# Substitutions in an antibody Fv against a Proteus terrae tail fiber assembly protein

The target is the tail fiber assembly protein from Proteus terrae: MIFFSKTENGFFDTDAHKYELPHDVVEIDETSYKNIISQHKNYGFLISSNDDGFPILIDTSIEQKKAENISFLSSELDRTEDAIKKLKRVIDRNIATEEERQHFDDLEVYSIELMRVRNQDGFPLKATFPNLPAWFK

The starting Fv, numbered sequentially along each chain, is: VH: QVQLVQSGAEVKKPGSSVKVSCKVSGGSLNRLYINWVRQAPGQGLEWMGRINLISGFTNYAQKFQGRVTITADESTSTAYMELSSLRSEDTAVYYCARQLQYDPLDIWGQGTMVTVSS VL: DIQMTQSPSSLSASVGDRVTITCQASQDIFDLLNWYQHKPGKAPNLLISDASRLQTGVPSRFSGSGSGTHFTFTISSLQPEDIATYYCQHHFGGSPITFGQGTKLEIK

Predicted starting complex, target first:
Amino acid sequence: MIFFSKTENGFFDTDAHKYELPHDVVEIDETSYKNIISQHKNYGFLISSNDDGFPILIDTSIEQKKAENISFLSSELDRTEDAIKKLKRVIDRNIATEEERQHFDDLEVYSIELMRVRNQDGFPLKATFPNLPAWFK
Amino acid sequence: QVQLVQSGAEVKKPGSSVKVSCKVSGGSLNRLYINWVRQAPGQGLEWMGRINLISGFTNYAQKFQGRVTITADESTSTAYMELSSLRSEDTAVYYCARQLQYDPLDIWGQGTMVTVSS
Amino acid sequence: DIQMTQSPSSLSASVGDRVTITCQASQDIFDLLNWYQHKPGKAPNLLISDASRLQTGVPSRFSGSGSGTHFTFTISSLQPEDIATYYCQHHFGGSPITFGQGTKLEIK
């Protein structure tokens, strides 16, 4: 019989080996075991567990996509805030040109839209980013 | 980059014990087992046991059951193998090796020579 | 526990020869068999995982095949640096790790 332990994140075949088994094992049929191992080894899926202690597969490309979206959002917020700070000097002293005032307004809208990305349904796996102001490259 | 660094060579008398350390540097400790494998002069590779570095769950080879104790300190990312009641045939190079989620032993420590002599 | 039997126990061959080593498991282990190279004074080196998967940086002259109970490891053209002892190794999840007894490869 094949068992899976959530605590050890591992499989145990009691017909092939004598084990001291973890206390949280669940029984897995041989077909499910073979499929899970094949997906892990051939396609790089990560083996994890659900709340009931059964093994599940996680697509590692999903985690990479999440990380890329988080990194991009953080980078865009940082450089946008820096640009806003620079323009705010001339805004506050009431010496901004019309172009500088328009750029400041564009960046404030962009920043607000960026801050809202983390509230989107499915974030961080799914993310729709606001359009970049054309002058802000 | 993950590395496994072991403690230095030891010379021991028969009947004593030895404790070898294996420090994991770099990488996540999640789903990580440290296995201990030895090779006596002129002999093959011999698995001794393993530990999950986070949970502390251990499996021992039957040959070493009762003489080997494998422990871990998660806070220092270090596994330890202690072999008691040493005999001359325990003279060997002792390796630690990483096993990530039942993958092969892909990263090995440099080995620790343990010499048991009068 | 599963027994792993390698054949031959030792082998002498000339540079350029095709070398074949076999490993037999006492029961069906699917493709869960790895091949290691071990040179004196160095740590073992993983060459092949899961019967046939060549590891990154390992020369293409090394190969493996098989499933079930019978596995083959091949060096297509032996080089001087390939002098080593070769081990097959089985594991299954949290099972005890089983090494074959090793095959010592020497140059004539």

Every structure and every effect on binding described here is computed rather than measured, and reflects how a structure prediction model judges the interface.

Candidate 1. Heavy-chain Y102V, in CDR-H3, is expected to enhance affinity greatly. The starting antibody cannot be placed on the target with confidence, so the tyrosine has no reliable contacts to compare. Val102 nestles against the target's Phe11, Ile37, His40 and Ile47. A compact, branched side chain plausibly fits this largely hydrophobic patch where a tyrosine ring is too bulky. This candidate becomes the template, the design on which further substitutions are made.

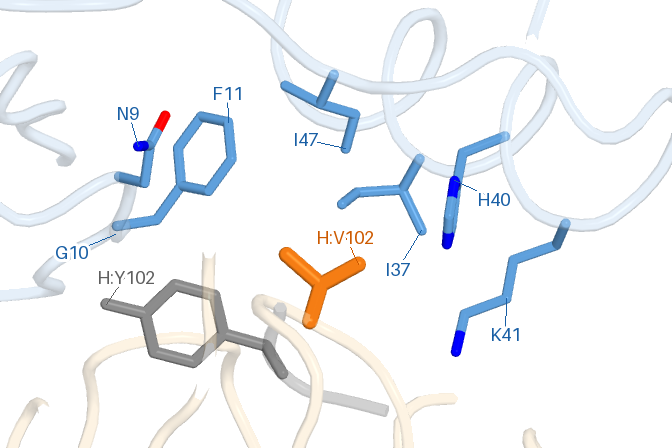
Heavy-chain Y102V, with the old side chain in gray, the new one in orange, and target residues including Phe11, Ile37, His40 and Ile47 in blue. Dashes in these pictures mark polar contacts in a single prediction; the description keeps to bonds found in a majority of the models.

Candidate 2. Heavy-chain F57L, in CDR-H2, ranks lower than the template. Phe57 lies against the target's Glu8, Phe12, Leu21 and Pro22, whereas leucine reaches only Glu8 and Pro22. Heavy-chain Val102 also loses touch with target His40. Leucine is hydrophobic too, but this surface seems to need the breadth of a ring, and Phe57 stays.

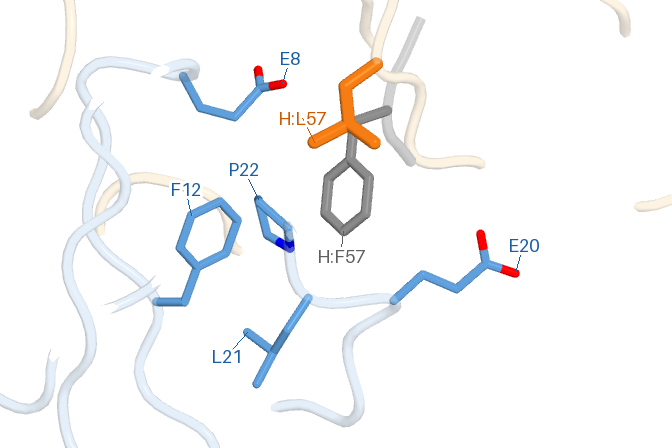
Heavy-chain F57L with target Glu8, Phe12, Leu21 and Pro22.

Candidate 3. Light-chain D50E, in CDR-L2, is predicted to be harmful. Both acids rest against target Lys41 and form a salt bridge with it, so the local contacts do not explain the result. Elsewhere, heavy-chain Gln101 and light-chain Ser95 gain contacts, but heavy-chain Val102 parts from target His40 and light-chain Leu32 from target Tyr33. The longer side chain may nudge the whole interface, and it is not kept.

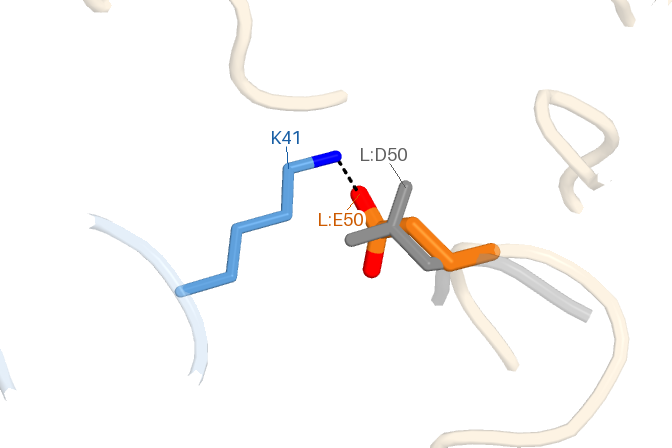
Light-chain D50E beside target Lys41.

Candidate 4. With light-chain P96D, in CDR-L3, predicted binding is essentially unchanged. The proline has no consistent partner in this template, while aspartate touches the target's His17 and Tyr19. New hydrogen bonds also link light-chain Asp1 to target His17 and light-chain Ser95 to the backbone of target Phe11. Added contacts need not add up to a better interface, and the template keeps Pro96.

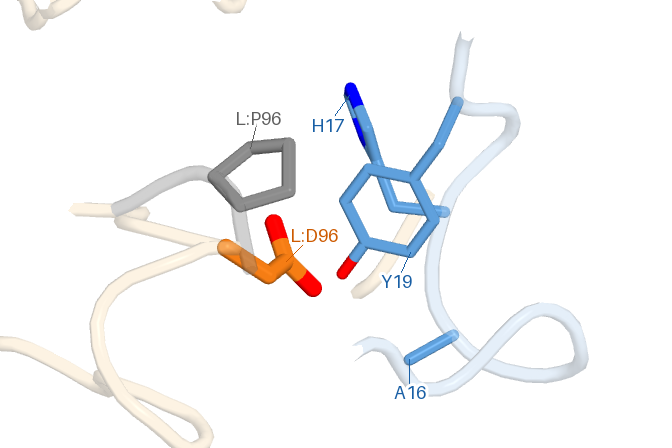
Light-chain P96D with target Ala16, His17 and Tyr19.

Candidate 5. Light-chain F92Y, in CDR-L3, is predicted to be beneficial. Phe92 touches the target's Ile2, Phe12, Asp13 and Tyr33, and tyrosine retains only Tyr33, so its own contacts do not account for the gain. However, light-chain Leu32 now reaches target Ile37 and light-chain Asp1 hydrogen-bonds to target His17, although heavy-chain Gln101 loses its packing against target Asn9. The more polar ring may let the light chain settle differently. F92Y joins the template.

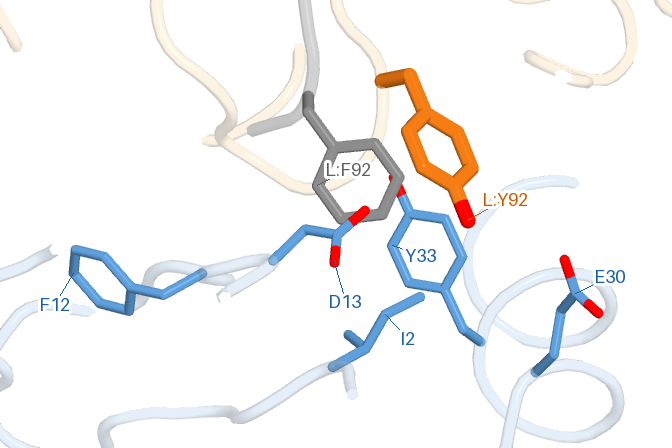
Light-chain F92Y among target Ile2, Phe12, Asp13, Glu30 and Tyr33.

Candidate 6. Heavy-chain R31G, in CDR-H1, is expected to reduce affinity. Arginine stretches along the target's Asn9 and Leu46 and hydrogen-bonds to the backbone of Ile47. Glycine, with no side chain, only grazes Asn9. A new hydrogen bond from heavy-chain Gln101 to target Asn9 apparently cannot make up the loss, so Arg31 remains.

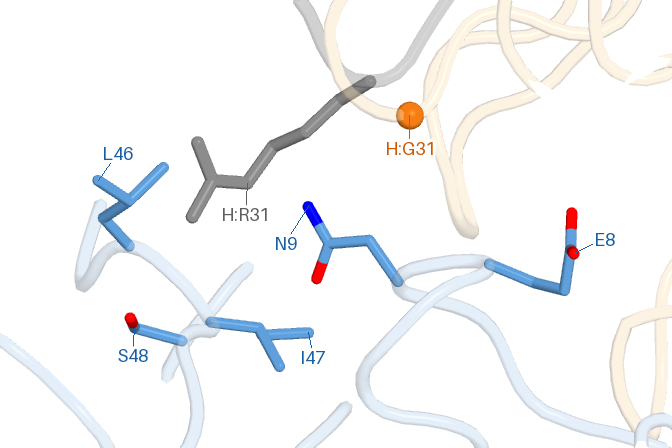
Heavy-chain R31G with target Asn9, Leu46 and Ile47.

Candidate 7. Heavy-chain R31V, at the same position, ranks below the template. Valine makes no lasting contact with the target, giving up both the packing and the backbone hydrogen bond of arginine, even as heavy-chain Gln101 engages target Asn9 more closely. Taken with the glycine result, this suggests that the position needs reach, and perhaps a hydrogen-bond donor at the tip. The arginine is retained.

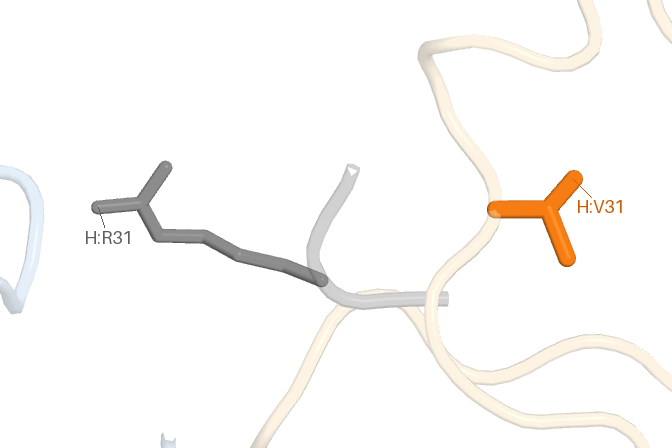
Heavy-chain R31V, with the old binder laid onto the new pose and no target residue near enough to draw.

Candidate 8. Heavy-chain N52W, in CDR-H2, is predicted to be strongly deleterious. Asn52 hydrogen-bonds to both the side chain and the backbone of target Glu8. Tryptophan leans on Glu8 and Asn9 but makes neither bond. Other heavy-chain residues also lose packing partners on the target: Arg31 loses Asn9, Phe57 loses Leu21, and Asn59 loses Tyr19. The large ring probably disrupts a snug polar site and displaces its neighbors, and it is not adopted.

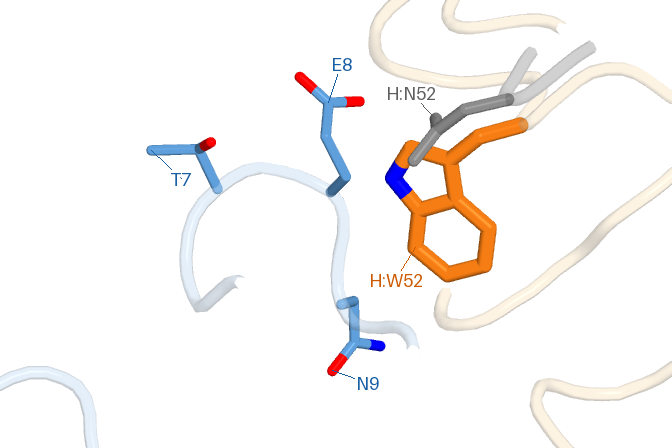
Heavy-chain N52W next to target Thr7, Glu8 and Asn9.

Candidate 9. Predicted binding is reduced by light-chain L32A, in CDR-L1. Leucine spans the target's Tyr33, Ile37 and Lys41, which line one face of a helix, while alanine holds on to none of them. Heavy-chain Asn52 also loses its bond to the backbone of target Glu8. Trimming the side chain likely leaves a gap over the helix, so Leu32 stays.

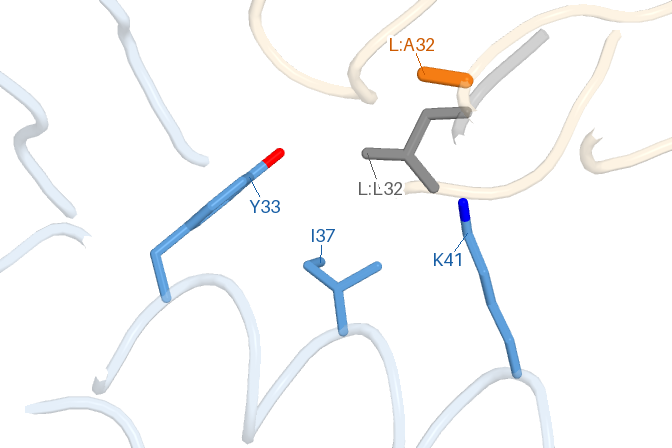
Light-chain L32A with target Tyr33, Ile37 and Lys41.

Candidate 10. Light-chain Y92D ranks lower than the template. Tyrosine's packing against target Tyr33 gives way to a hydrogen bond from the binder's backbone, and the new carboxylate sits close to the target's negatively charged Asp13. Light-chain Leu32 also comes away from target Tyr33 and Ile37. Charge repulsion and lost packing could both contribute, and the template keeps its tyrosine.

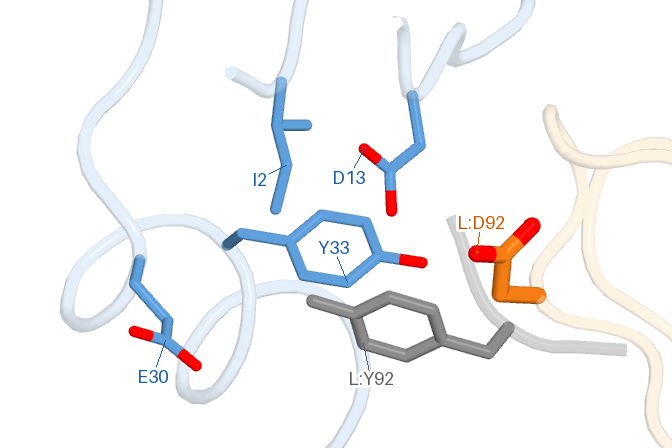
Light-chain Y92D with target Ile2, Asp13, Glu30 and Tyr33.

Candidate 11. Light-chain D50E, now made on the template carrying F92Y, is predicted to be neutral. Either acid touches target Lys41, this time without a salt bridge, and light-chain Tyr92 picks up a contact with target Glu30. The packing losses of candidate 3 do not recur, which may be why the same substitution fares differently in this background. With no clear gain, Asp50 remains.

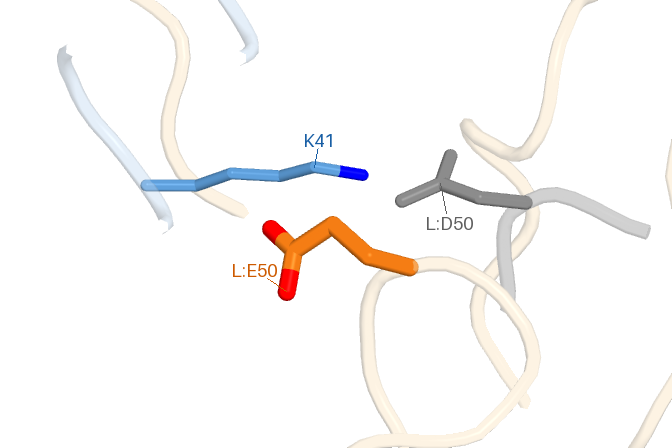
Light-chain D50E and the target's Lys41.

Candidate 12. Light-chain G94K, in CDR-L3, is expected to reduce affinity. The glycine backbone hydrogen-bonds to target Tyr19. Lysine gives up that bond, but contacts the target's Phe11, Asp13 and Tyr33 and forms a salt bridge with Asp13. The trade looks attractive, so contacts alone are a poor guide here. Glycine may permit a loop shape that lysine cannot easily adopt, and it stays in the template.

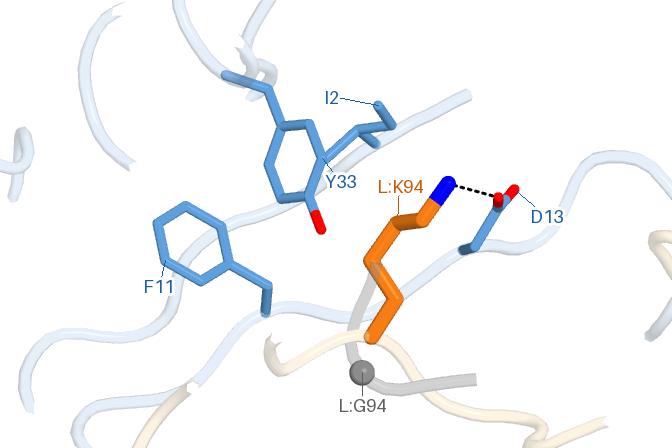
Light-chain G94K with target Phe11, Asp13 and Tyr33.

Candidate 13. Light-chain R53K, in CDR-L2, is predicted to be harmless, ranking about level with the template. Arginine hydrogen-bonds to target Asn42 and the backbone of target Lys41, whereas lysine merely brushes Lys41. Those bonds seem to contribute little, perhaps because water can readily replace them. The substitution is not carried forward.

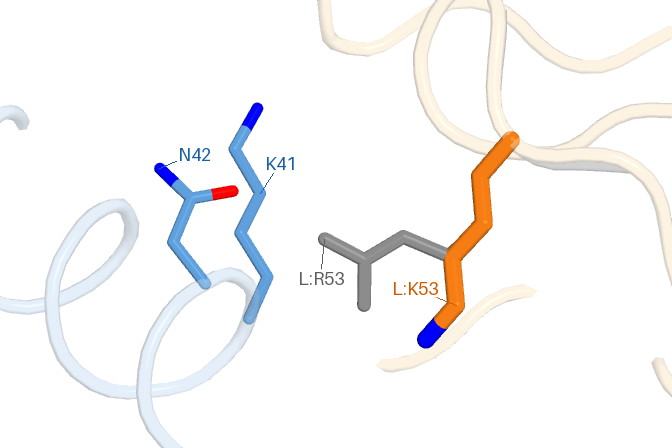
Light-chain R53K near target Lys41 and Asn42.

Candidate 14. With light-chain Y92L, predicted binding is reduced. Leucine still touches target Tyr33 and adds Asp13, but heavy-chain Asn52 loses its bond to the backbone of target Glu8, and heavy-chain Asn59 leaves target Tyr19. The salt bridge to target Lys41 also passes from light-chain Asp31 to Asp50. Tyrosine has now outranked phenylalanine, aspartate and leucine, suggesting that ring and hydroxyl matter together, and it is retained.

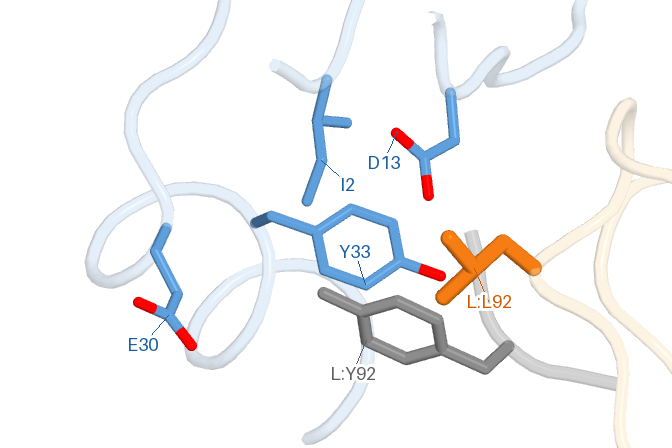
Light-chain Y92L among target Ile2, Asp13, Glu30 and Tyr33.

Candidate 15. Light-chain D31F, in CDR-L1, is predicted to be helpful. Aspartate forms a salt bridge with target Lys41, while phenylalanine lies against that residue instead. Lys41 now pairs with light-chain Asp50 and gains a hydrogen bond to the backbone of heavy-chain Val102. A likely reading is that the ring covers the lysine's hydrocarbon stem while other groups satisfy its charge, outweighing a new close approach between light-chain Asp28 and the like-charged target Glu30. D31F enters the template.

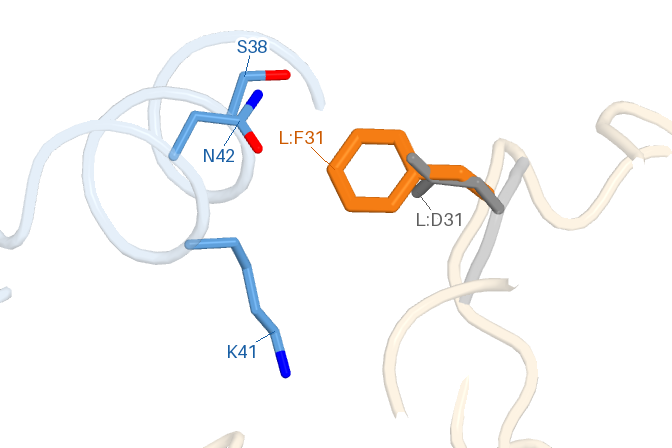
Light-chain D31F with target Ser38, Lys41 and Asn42.

Candidate 16. Light-chain F30T, in CDR-L1, leaves predicted binding about the same. Threonine touches target Lys34 just as phenylalanine does, so a ring appears unnecessary here. The surrounding shifts may cancel out: light-chain Phe31 gains target Ser38, while target Glu30 loses both its unfavorable neighbor, light-chain Asp28, and its packing partner, light-chain Tyr92. The template keeps Phe30.

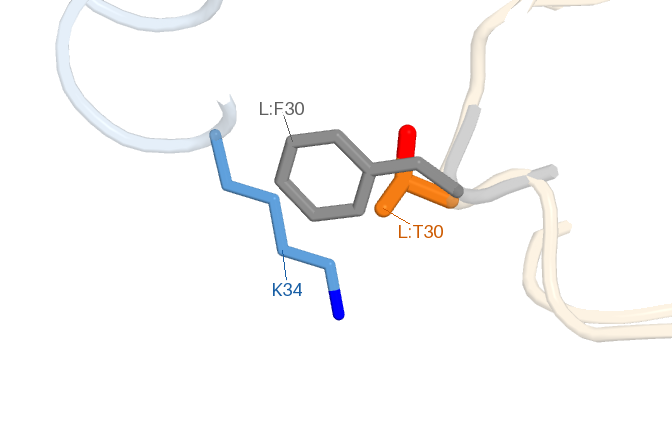
Light-chain F30T beside target Lys34, with the old binder laid onto the new pose.

Candidate 17. Heavy-chain D103G, in CDR-H3, ranks far lower than the template. Aspartate hydrogen-bonds to target His40 and forms a salt bridge with target Lys41, while glycine scarcely reaches the lysine. Heavy-chain Gln101 also loses its bond to the backbone of target Ile47, and heavy-chain Arg31 its contact with target Leu46. Asp103 appears to anchor the loop and steady the contacts around it, so it stays.

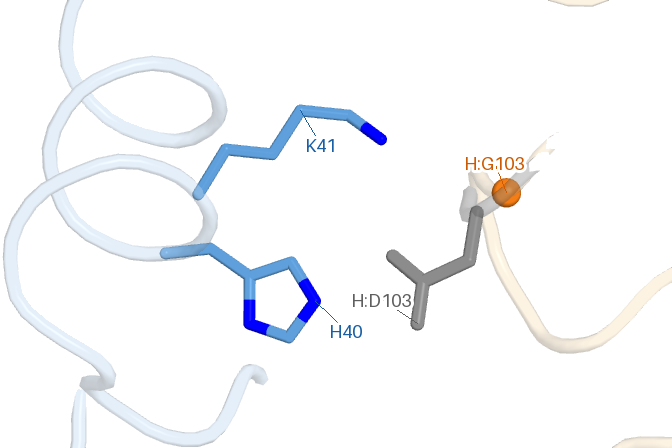
Heavy-chain D103G with target His40 and Lys41.

The best design overall is candidate 15, which combines heavy-chain Y102V with light-chain F92Y and D31F. It ranks far higher than the starting antibody, and its interface is predicted with confidence.

Its sequence is: VH: QVQLVQSGAEVKKPGSSVKVSCKVSGGSLNRLYINWVRQAPGQGLEWMGRINLISGFTNYAQKFQGRVTITADESTSTAYMELSSLRSEDTAVYYCARQLQVDPLDIWGQGTMVTVSS VL: DIQMTQSPSSLSASVGDRVTITCQASQDIFFLLNWYQHKPGKAPNLLISDASRLQTGVPSRFSGSGSGTHFTFTISSLQPEDIATYYCQHHYGGSPITFGQGTKLEIK

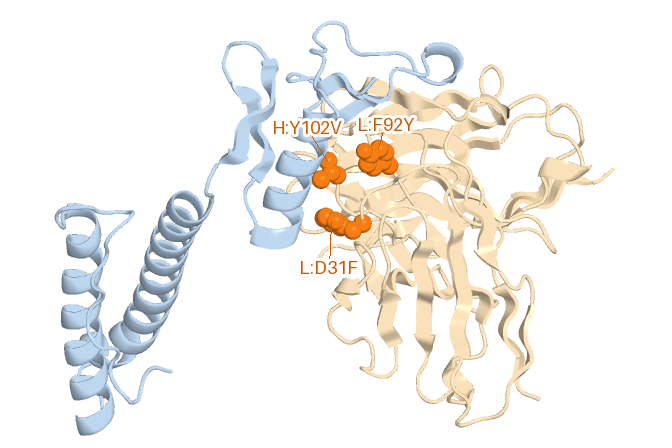
The whole final complex, with the target in pale blue, the binder in pale orange, and the side chains that differ from the start as orange spheres.

What does this target want from a binder? In CDR-H3, the predictions favor a compact hydrophobic residue beside an acid: heavy-chain Val102 against the target's Phe11, Ile37, His40 and Ile47, and heavy-chain Asp103 paired with its His40 and Lys41. Elsewhere in the heavy chain, they favor a small hydrogen-bonding Asn52 for target Glu8, a broad aromatic Phe57 for target Phe12, Leu21 and Pro22, and a long Arg31 that reaches target Asn9 and Leu46.

In the light chain, the predictions favor covering the target's helix, with Tyr92 at its Glu30 and Tyr33, Leu32 at its Tyr33 and Ile37, and Phe31 at its Lys41. In the final model, light-chain Tyr92 also hydrogen-bonds to target Glu30, and light-chain Asp50 offers target Lys41 a further countercharge. Glycine is preferred to lysine at light-chain position 94, while light-chain positions 30, 53 and 96 each tolerate the one alternative tried.

The changes to avoid, by these predictions, are bulky rings at heavy-chain positions 52 and 102, removal of the acid at heavy-chain 103, and smaller side chains at heavy-chain 31 and 57 or light-chain 32 and 92, including an acid at light-chain 92 next to target Asp13. A salt bridge is best judged together with its surroundings, since the models disfavor adding one at light-chain 94 and favor trading one for an aromatic ring at light-chain 31.